The target is a GCN5-related N-acetyl transferase from Bifidobacterium.

Target sequence: MAVHLLAFDGNRAVATCRFYADPDHSDQPGRYVIARLAVLPDAQGRGIGSQLLADAERRIAHSGGTIAAVHSENDHYKFYERRGYQLTDELYDDGRHGWLIKALI

Starting nanobody, numbered sequentially along the chain: QVQLVETGGGLVQPGGSLKLSCAASGSTSGIYEMGWYRQAPGKQRELVATMTSGGSTHSEDSVKGRFTISRDNAKNTVYLQMNSLKPEDTAVYYCNAIVRGPVSKLYWGQGTQVTVSS

This is the structural model for those sequences.
């Protein structure tokens, strides 16, 4: 069951994401996927994506989650790495995309 | 870079049906997902249904079994078939798209009004 989040600036819906328990990594209990993090083009560069990512992480932790996972293209790894994610060995398509994870405290 | 145009809204009686369309144009090859949201007067915009580029769909519980998301063969138009409409379905319906980028880009259409009233 996915939880869908919207971020607002006034009445504008400026960002979205969703999170759900990871059905494909049952050997890692407490692992949640954060997916579909997206920000309006004219709202990018203002930290909104980072704020919504952090909100999803907090909500996962409050639900008992211990690991947040994102599936990212390789030119986006630095965005997540700066926010405490670590690239895993689960790489696909000659390393063009893969999973990054963050331990939640 | 992506434009979304919704059509198909209107006035309908309870129990009736409408089919909404959302046509995407511009740089559409990078779209990961399209979806339908709605916003009733005085309420926040909420998710209704989504479809991924791979064809997987989701519908929220409040509309499950009544609303169906689908798309055309070219995969640049999504539809929302709305059956068994109720007054509480009255809202502006917005299409969105999520497009690949360094941070994924979110696009909205301008919305189409659906009014369910006798």
């Amino acid at each position: 069951m996915a939880v869908h989040l919207l971020a607002f600036d006034g009445n504008r819906a400026v960002a979205t994401c969703r999170f759900y328990a990871d059905p494909d990594h049952s050997d890692q209990p407490g692992r949640y996927v954060i997916a579909r993090l997206a920000v309006l083009p004219d709202a990018q560069g203002r930290g909104i994506g980072s704020q919504l990512l952090a909100d999803a992480e907090r909500r996962i932790a409050h639900s008992g989650g211990t690991i947040a996972a994102v599936h990212s293209e390789n030119d986006h790894y630095k965005f997540y790495e700066r926010r405490g994610y670590q690239l895993t060995d689960e790489l696909y398509d000659d390393g063009r995309h893969g999973w990054l994870i963050k331990a939640l405290i | 870079q992506v434009q979304l145009v919704e059509t198909g809204g209107g006035l309908v009686q309870p129990g009736g049906s409408l089919k909404l369309s959302c046509a995407a144009s511009g740089s559409t090859s990078g779209i990961y997902e399209m979806g339908w949201y709605r916003q009733a007067p005085g309420k926040q915009r909420e998710l209704v249904a989504t479809m991924t580029s791979g064809g997987s769909t989701h519908s929220e519980d409040s509309v499950k079994g009544r609303f169906t998301i689908s798309r055309d063969n070219a995969k640049n138009t999504v539809y929302l078939q709305m059956n068994s409409l109720k007054p509480e379905d009255t809202a502006v319906y917005y299409c969105n798209a999520i497009v690949r980028g360094p941070v994924s880009k979110l696009y909205w259409g301008q919305g189409t009004q659906v009014t369910v009233s006798s």

All structures and binding effects described here are computed predictions, not experimental observations.

What is T52S/R100D likely to do to the starting nanobody's binding?

Result: Likely enhance it, and the variant becomes the working design. Position 52, in CDR2, only grazes target R36 with either side chain. In CDR3, R100 gives up a salt bridge with target E73, and D100 merely brushes E73 and H76. These contacts do not explain the gain.

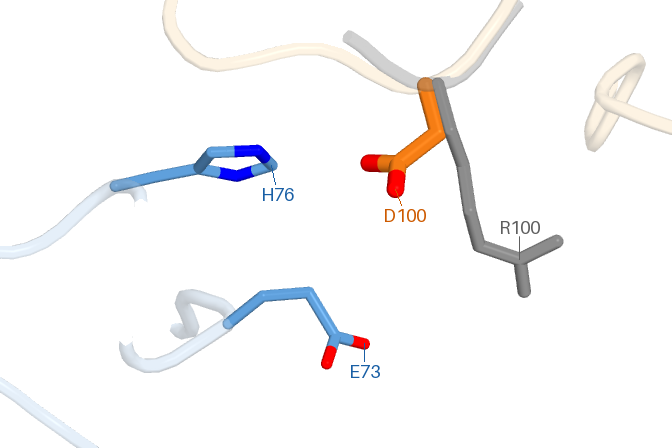
R100D near target E73 and H76, with the old side chain gray, the new one orange and target residues blue. In every panel, a dashed line is a polar contact in that particular model; the text follows the consensus of the predictions, so the two can differ.

True or false: compared with the working design, P102H/S104L changes binding very little.

Result: False; predicted binding deteriorates sharply, and no reliable pose emerges. In the working design's CDR3, P102 rests against target H76, while S104 lies on A38 and makes backbone hydrogen bonds to V39 and Q44. Leucine may be too bulky for so close an approach, though histidine could share the blame.

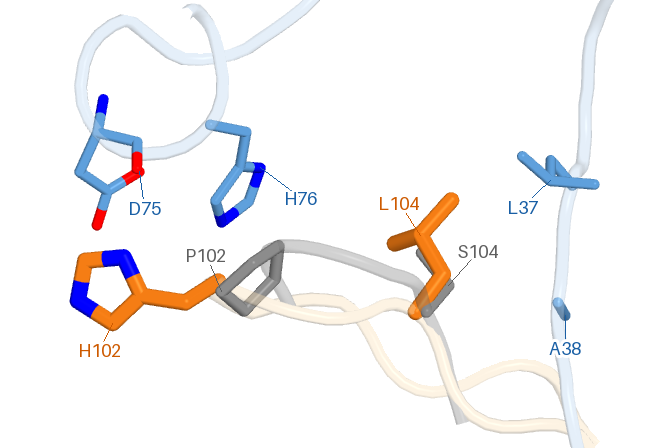
P102H/S104L laid onto the earlier pose, with target L37, A38, D75 and H76.

How would you characterise the impact of S104Y/L106Y on the bound state?

Result: The modelled bound state is severely destabilised, with no trustworthy placement of the nanobody. L106 in CDR3 normally nestles among target A15, T16, A38, V39 and L40, pairing its backbone with V39. Aromatic rings at 104 and 106 plausibly hold the loop too far out to keep that pairing.

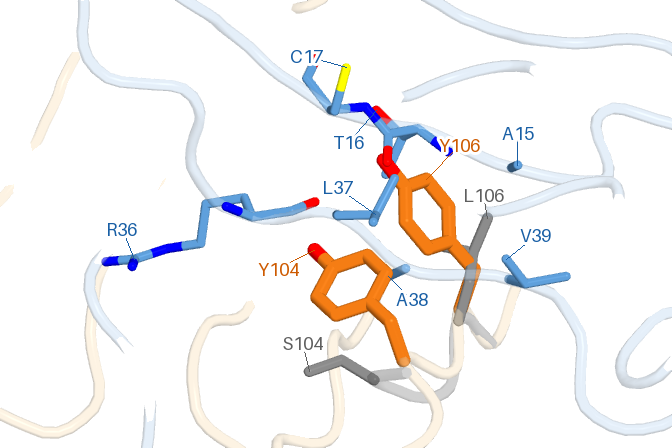
S104Y/L106Y laid onto the earlier pose, with target A15 to C17 and R36 to V39.

Tighter or looser binding after G101S/V103M?

Result: Looser, by prediction. G101 in CDR3 has a backbone hydrogen bond to target H76, whereas serine makes no lasting contact. V103 touches target V39 and F79 and bonds through its backbone to Q44; methionine exchanges these for contact with H76. The loop may need glycine's flexibility, a compact hydrophobic anchor, or both.

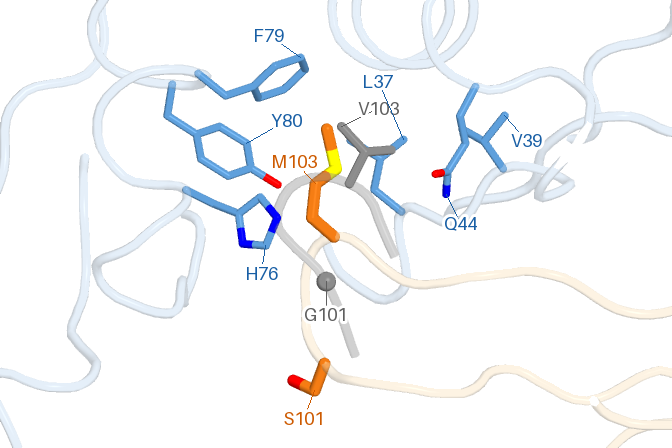
G101S/V103M with target L37, V39, Q44, H76, F79 and Y80.

Does S52R/L106F undermine what the working design already does well?

Result: Yes, predicted binding suffers badly, and the pose becomes uncertain. S52 only skims target R36, so arginine could bring like charges together. Phenylalanine, like tyrosine before it, may overfill the patch around target A38 and V39 that accommodates L106. Either mutation could be responsible.

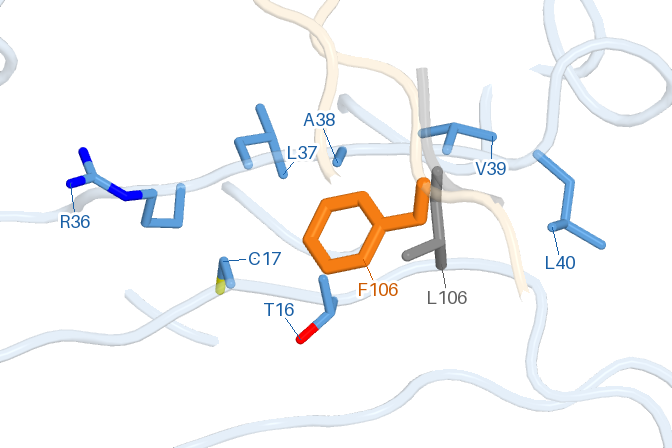
L106F laid onto the earlier pose, with target T16, C17 and R36 to L40.

What is Y32F/E33T likely to do to binding?

Result: Likely diminish it greatly; no dependable complex is predicted. In CDR1, Y32 leans on target R36, and E33 forms salt bridges with R18 and R36. Phenylalanine removes only a hydroxyl, whereas threonine removes the charge that complements those arginines, making E33T the likelier cause.

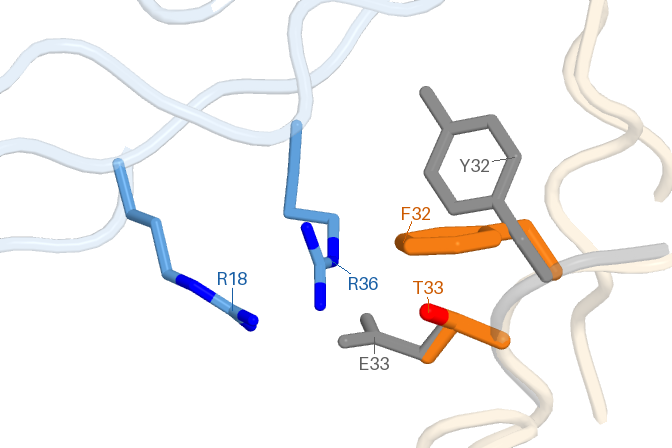
Y32F/E33T laid onto the earlier pose, with target R18 and R36.

True or false: compared with the working design, Y32N/K105Y changes binding very little.

Result: False; predicted binding improves, and both mutations join the working design. N32 scarcely reaches target R36, so the ring at 32 appears dispensable. In CDR3, K105 contacts target P41, while tyrosine covers both P41 and Q44. A flat ring suits a proline surface and may supply the gain, although neither mutation is tested alone.

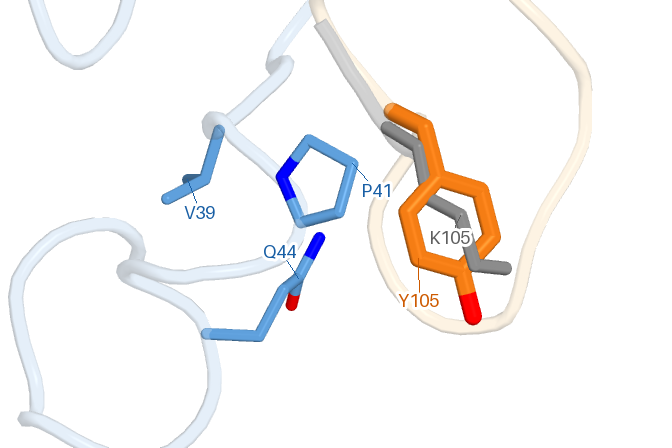
K105Y with target V39, P41 and Q44.

How would you characterise the impact of V103I/S104G on the bound state?

Result: Its predicted stability is essentially unaltered, so the working design stands. Isoleucine keeps valine's contacts with target L37 and F79 and reaches V39 and G49, but loses the backbone hydrogen bond to Q44. Glycine gives up serine's contact with target A38 while retaining backbone bonds to L37, V39 and Q44. Position 104 seems to work mainly through its backbone.

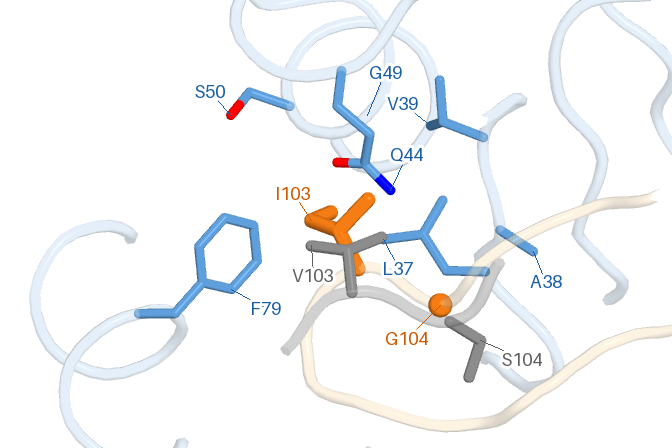
V103I/S104G with target L37 to V39, Q44, G49, S50 and F79.

Tighter or looser binding after P102G/V103I?

Result: Neither, really, in the prediction, and the pair is not kept. G102 preserves proline's backbone hydrogen bond to target H76, though neighbouring G101 loses its own. I103 keeps valine's interactions with target L37, F79 and Q44 and adds V39. The small gain and loss may offset each other.

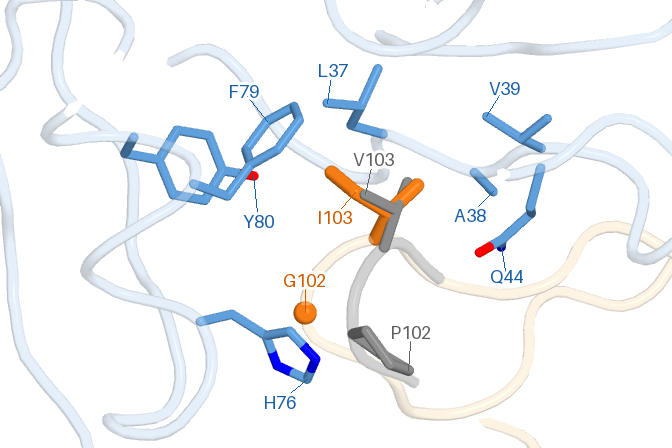
P102G/V103I with target L37 to V39, Q44, H76, F79 and Y80.

Does N32D/S104G undermine what the working design already does well?

Result: No, it keeps pace in predicted binding, without replacing the working design. D32 turns a glancing contact with target R36 into a salt bridge. G104 again keeps its backbone bonds and loses contact with target A38, which V103 now touches along with V39. The new bridge may add little because the nanobody's E33 already engages R36.

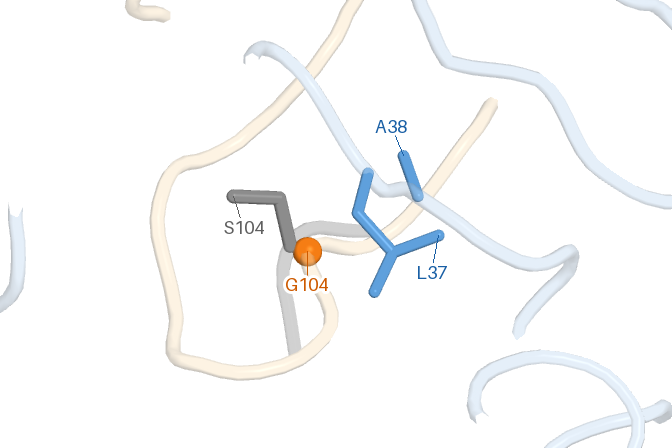
S104G with target L37 and A38.

What is E33N/S52K likely to do to binding?

Result: Likely diminish it drastically, leaving no credible pose. Asparagine cannot reproduce E33's salt bridges with target R18 and R36, and lysine puts a positive charge where S52 grazes R36. Both mutations plausibly spoil the match with this basic patch.

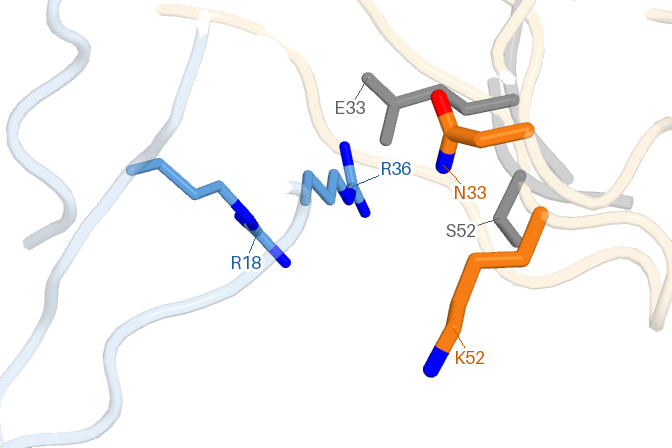
E33N/S52K with target R18 and R36.

True or false: compared with the working design, P102G/S104G changes binding very little.

Result: False; predicted binding improves, and this becomes the working design. The backbone hydrogen bond from 102 moves from target H76 to Y80, while G104 holds on to L37, V39 and Q44. Around them, G101 pairs its backbone with target E73, V103 gains contact with H76, and D100 escapes the like charge of E73 to form a salt bridge with R36. Each glycine has appeared with other partners without a net gain, which suggests that together they let the loop settle into a better shape.

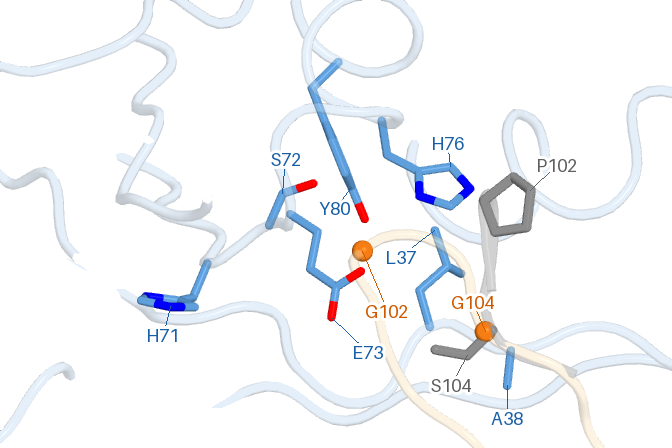
P102G/S104G with target L37, A38, H71 to E73, H76 and Y80.

How would you characterise the impact of G102P/G104F on the bound state?

Result: The modelled bound state is strongly destabilised, and the pose shifts. P102 bonds to target H76 instead of Y80. F104 presses against target R36, L37 and A38 and keeps the backbone pairing, but loses the bond to Q44. D100's salt bridge, G101's bond to target E73 and V103's contact with H76 also disappear. Earlier working designs tolerate proline at 102, so bulk at 104 probably explains the size of the drop.

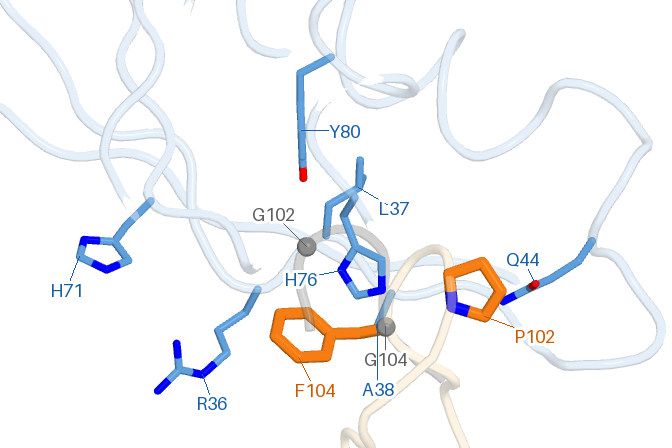
G102P/G104F with target R36 to A38, Q44, H71, H76 and Y80.

Tighter or looser binding after G102K/Y105I?

Result: Looser, as computed. K102 lies against target H76 and bonds to it in place of Y80, while I105 keeps target P41 but no longer covers Q44. The nanobody's own Q44, in the framework, gains contact with target F8. However, D100 loses target R36, G101 loses E73 and V103 loses H76, suggesting that the loop's favourable arrangement comes undone.

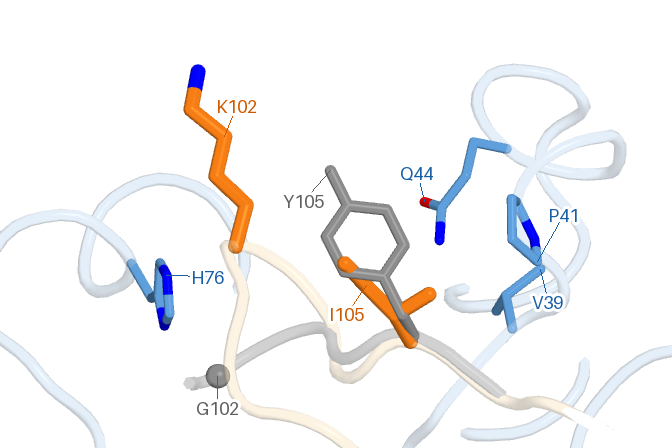
G102K/Y105I, with the old binder laid onto the new pose, beside target V39, P41, Q44 and H76.

Does V103Y/G104D undermine what the working design already does well?

Result: Yes, predicted binding falls steeply. V103 now sits among target H76, F79 and Y80, with a backbone bond to H76; tyrosine loses that bond and the Y80 contact. D104 touches target A38 but keeps only the backbone bond to V39. G101's hydrogen bonds vanish, and D100 leaves target R36 for the repulsive neighbourhood of E73. The larger side chains probably distort the loop.

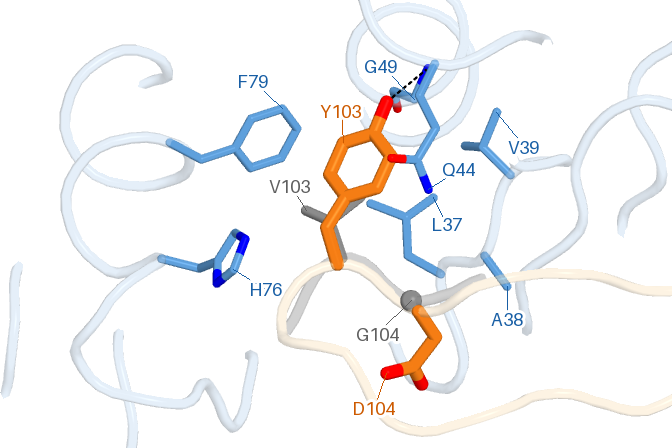
V103Y/G104D with target L37 to V39, Q44, G49, H76 and F79.

What is G101K/V103S likely to do to binding?

Result: Likely diminish it substantially. K101 lies against target E73 without forming a salt bridge, and forfeits glycine's backbone bonds to E73 and H76. S103 touches target F79 and bonds to Y80, but offers this aromatic patch little hydrophobic surface. D100 also loses target R36, G102 loses Y80 and framework W108 loses L6. Placing a charge near its opposite seems poor compensation for lost backbone fit.

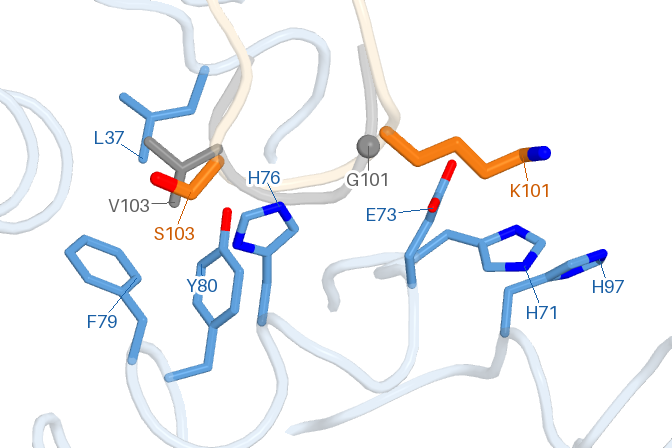
G101K/V103S with target L37, H71, E73, H76, F79, Y80 and H97.

True or false: compared with the working design, G102S/V103D changes binding very little.

Result: False; predicted binding deteriorates markedly. S102 bonds to target H76 rather than Y80, D103 leaves F79 and Y80 and only brushes H76, and G101 loses its backbone bonds. Burying a carboxylate among aromatic rings is costly, which may explain why position 103 withdraws.

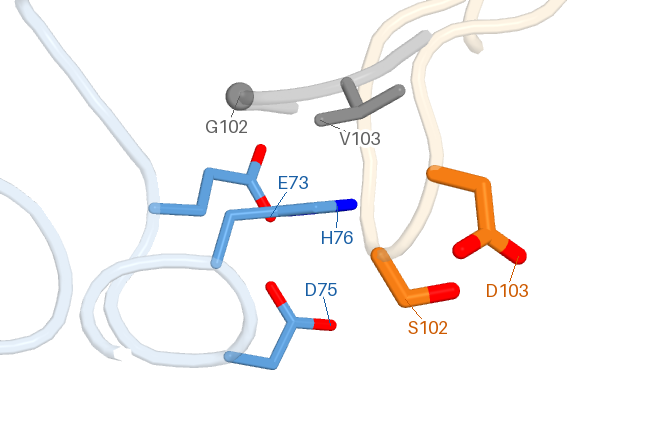
G102S/V103D, with the old binder laid onto the new pose, beside target E73, D75 and H76.

How would you characterise the impact of E33Q/D100W on the bound state?

Result: The modelled bound state is heavily destabilised, and no convincing pose remains. E33 bridges to target R18 and R36, and D100 to R36. Glutamine keeps glutamate's shape without its charge, and tryptophan is neutral and bulky. Together they remove the acidic partners of those arginines, a plausible reason for the loss.

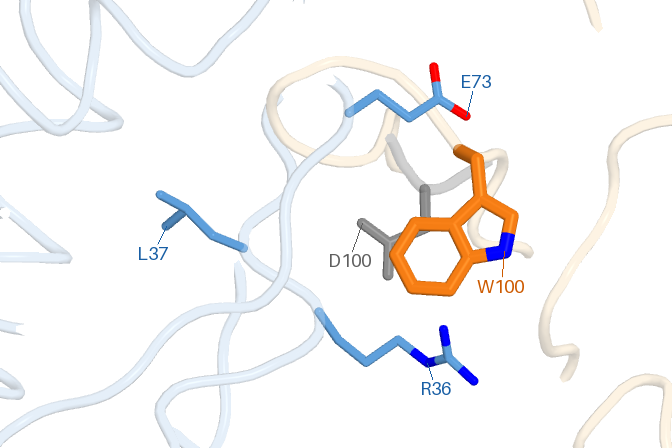
D100W laid onto the earlier pose, with target R36, L37 and E73.

Tighter or looser binding after D100P/Y105G?

Result: Much looser, by prediction. P100 loses the salt bridge with target R36 and finds no stable contact. G105 replaces tyrosine's coverage of target P41 and Q44 with faint touches to A38, V39 and Q44. G102 gains a bond to target H76 and V103 reaches V39, but G101 loses its backbone bonds and V103 its contact with H76. Lost charge, lost surface and proline's rigidity may all contribute.

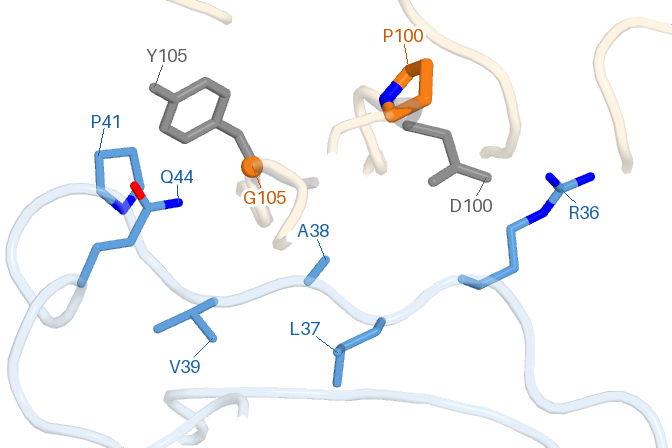
D100P/Y105G with target R36 to V39, P41 and Q44.

The best design overall carries Y32N/T52S/R100D/P102G/S104G/K105Y. It is predicted to bind far better than the starting nanobody, with a confidently modelled interface.

Final sequence: QVQLVETGGGLVQPGGSLKLSCAASGSTSGINEMGWYRQAPGKQRELVATMSSGGSTHSEDSVKGRFTISRDNAKNTVYLQMNSLKPEDTAVYYCNAIVDGGVGYLYWGQGTQVTVSS

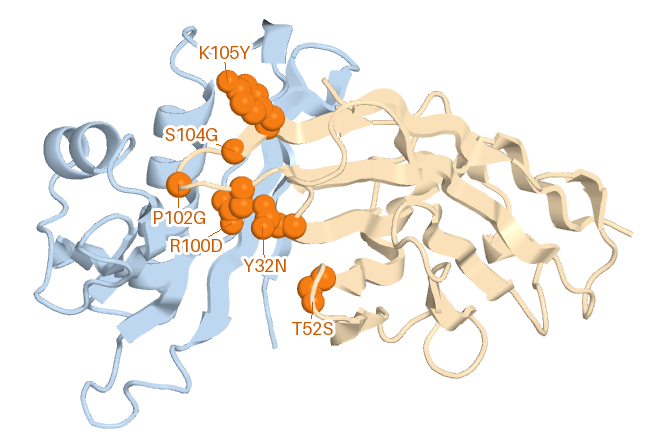
The whole final complex, with the target pale blue, the nanobody pale orange and side chains that differ from the start as orange spheres.

Against this target, the predictions favor a CDR3 that lays its backbone closely along L37 to V39, with acidic residues facing R18 and R36. Mutations are tested in pairs, so preferences at individual positions remain inferences. Nanobody E33 engages both arginines, and every variant replacing it is predicted to bind far worse. D100 adds a salt bridge to target R36, while a further acid at 32 brings no evident benefit.

Glycines at nanobody positions 101, 102 and 104 appear to let the backbone reach target E73, H76, Y80, L37, V39 and Q44. Position 103 suits a branched hydrophobic residue, valine or isoleucine, against target F79. Tyrosine at 105 covers target P41 and Q44, and leucine at 106 fits the patch around A15, A38 and V39. The untested nanobody residues I98, Y107, Y37, R45, L47 and W108 complete the interface, with the framework meeting target H4, L6 and A13.

The predictions disfavor neutralising E33, placing a positive charge at 52, adding a side chain at 101, and putting anything larger than serine at 104. They also argue against aromatic rings at 106 and against polar, charged or long side chains at 103.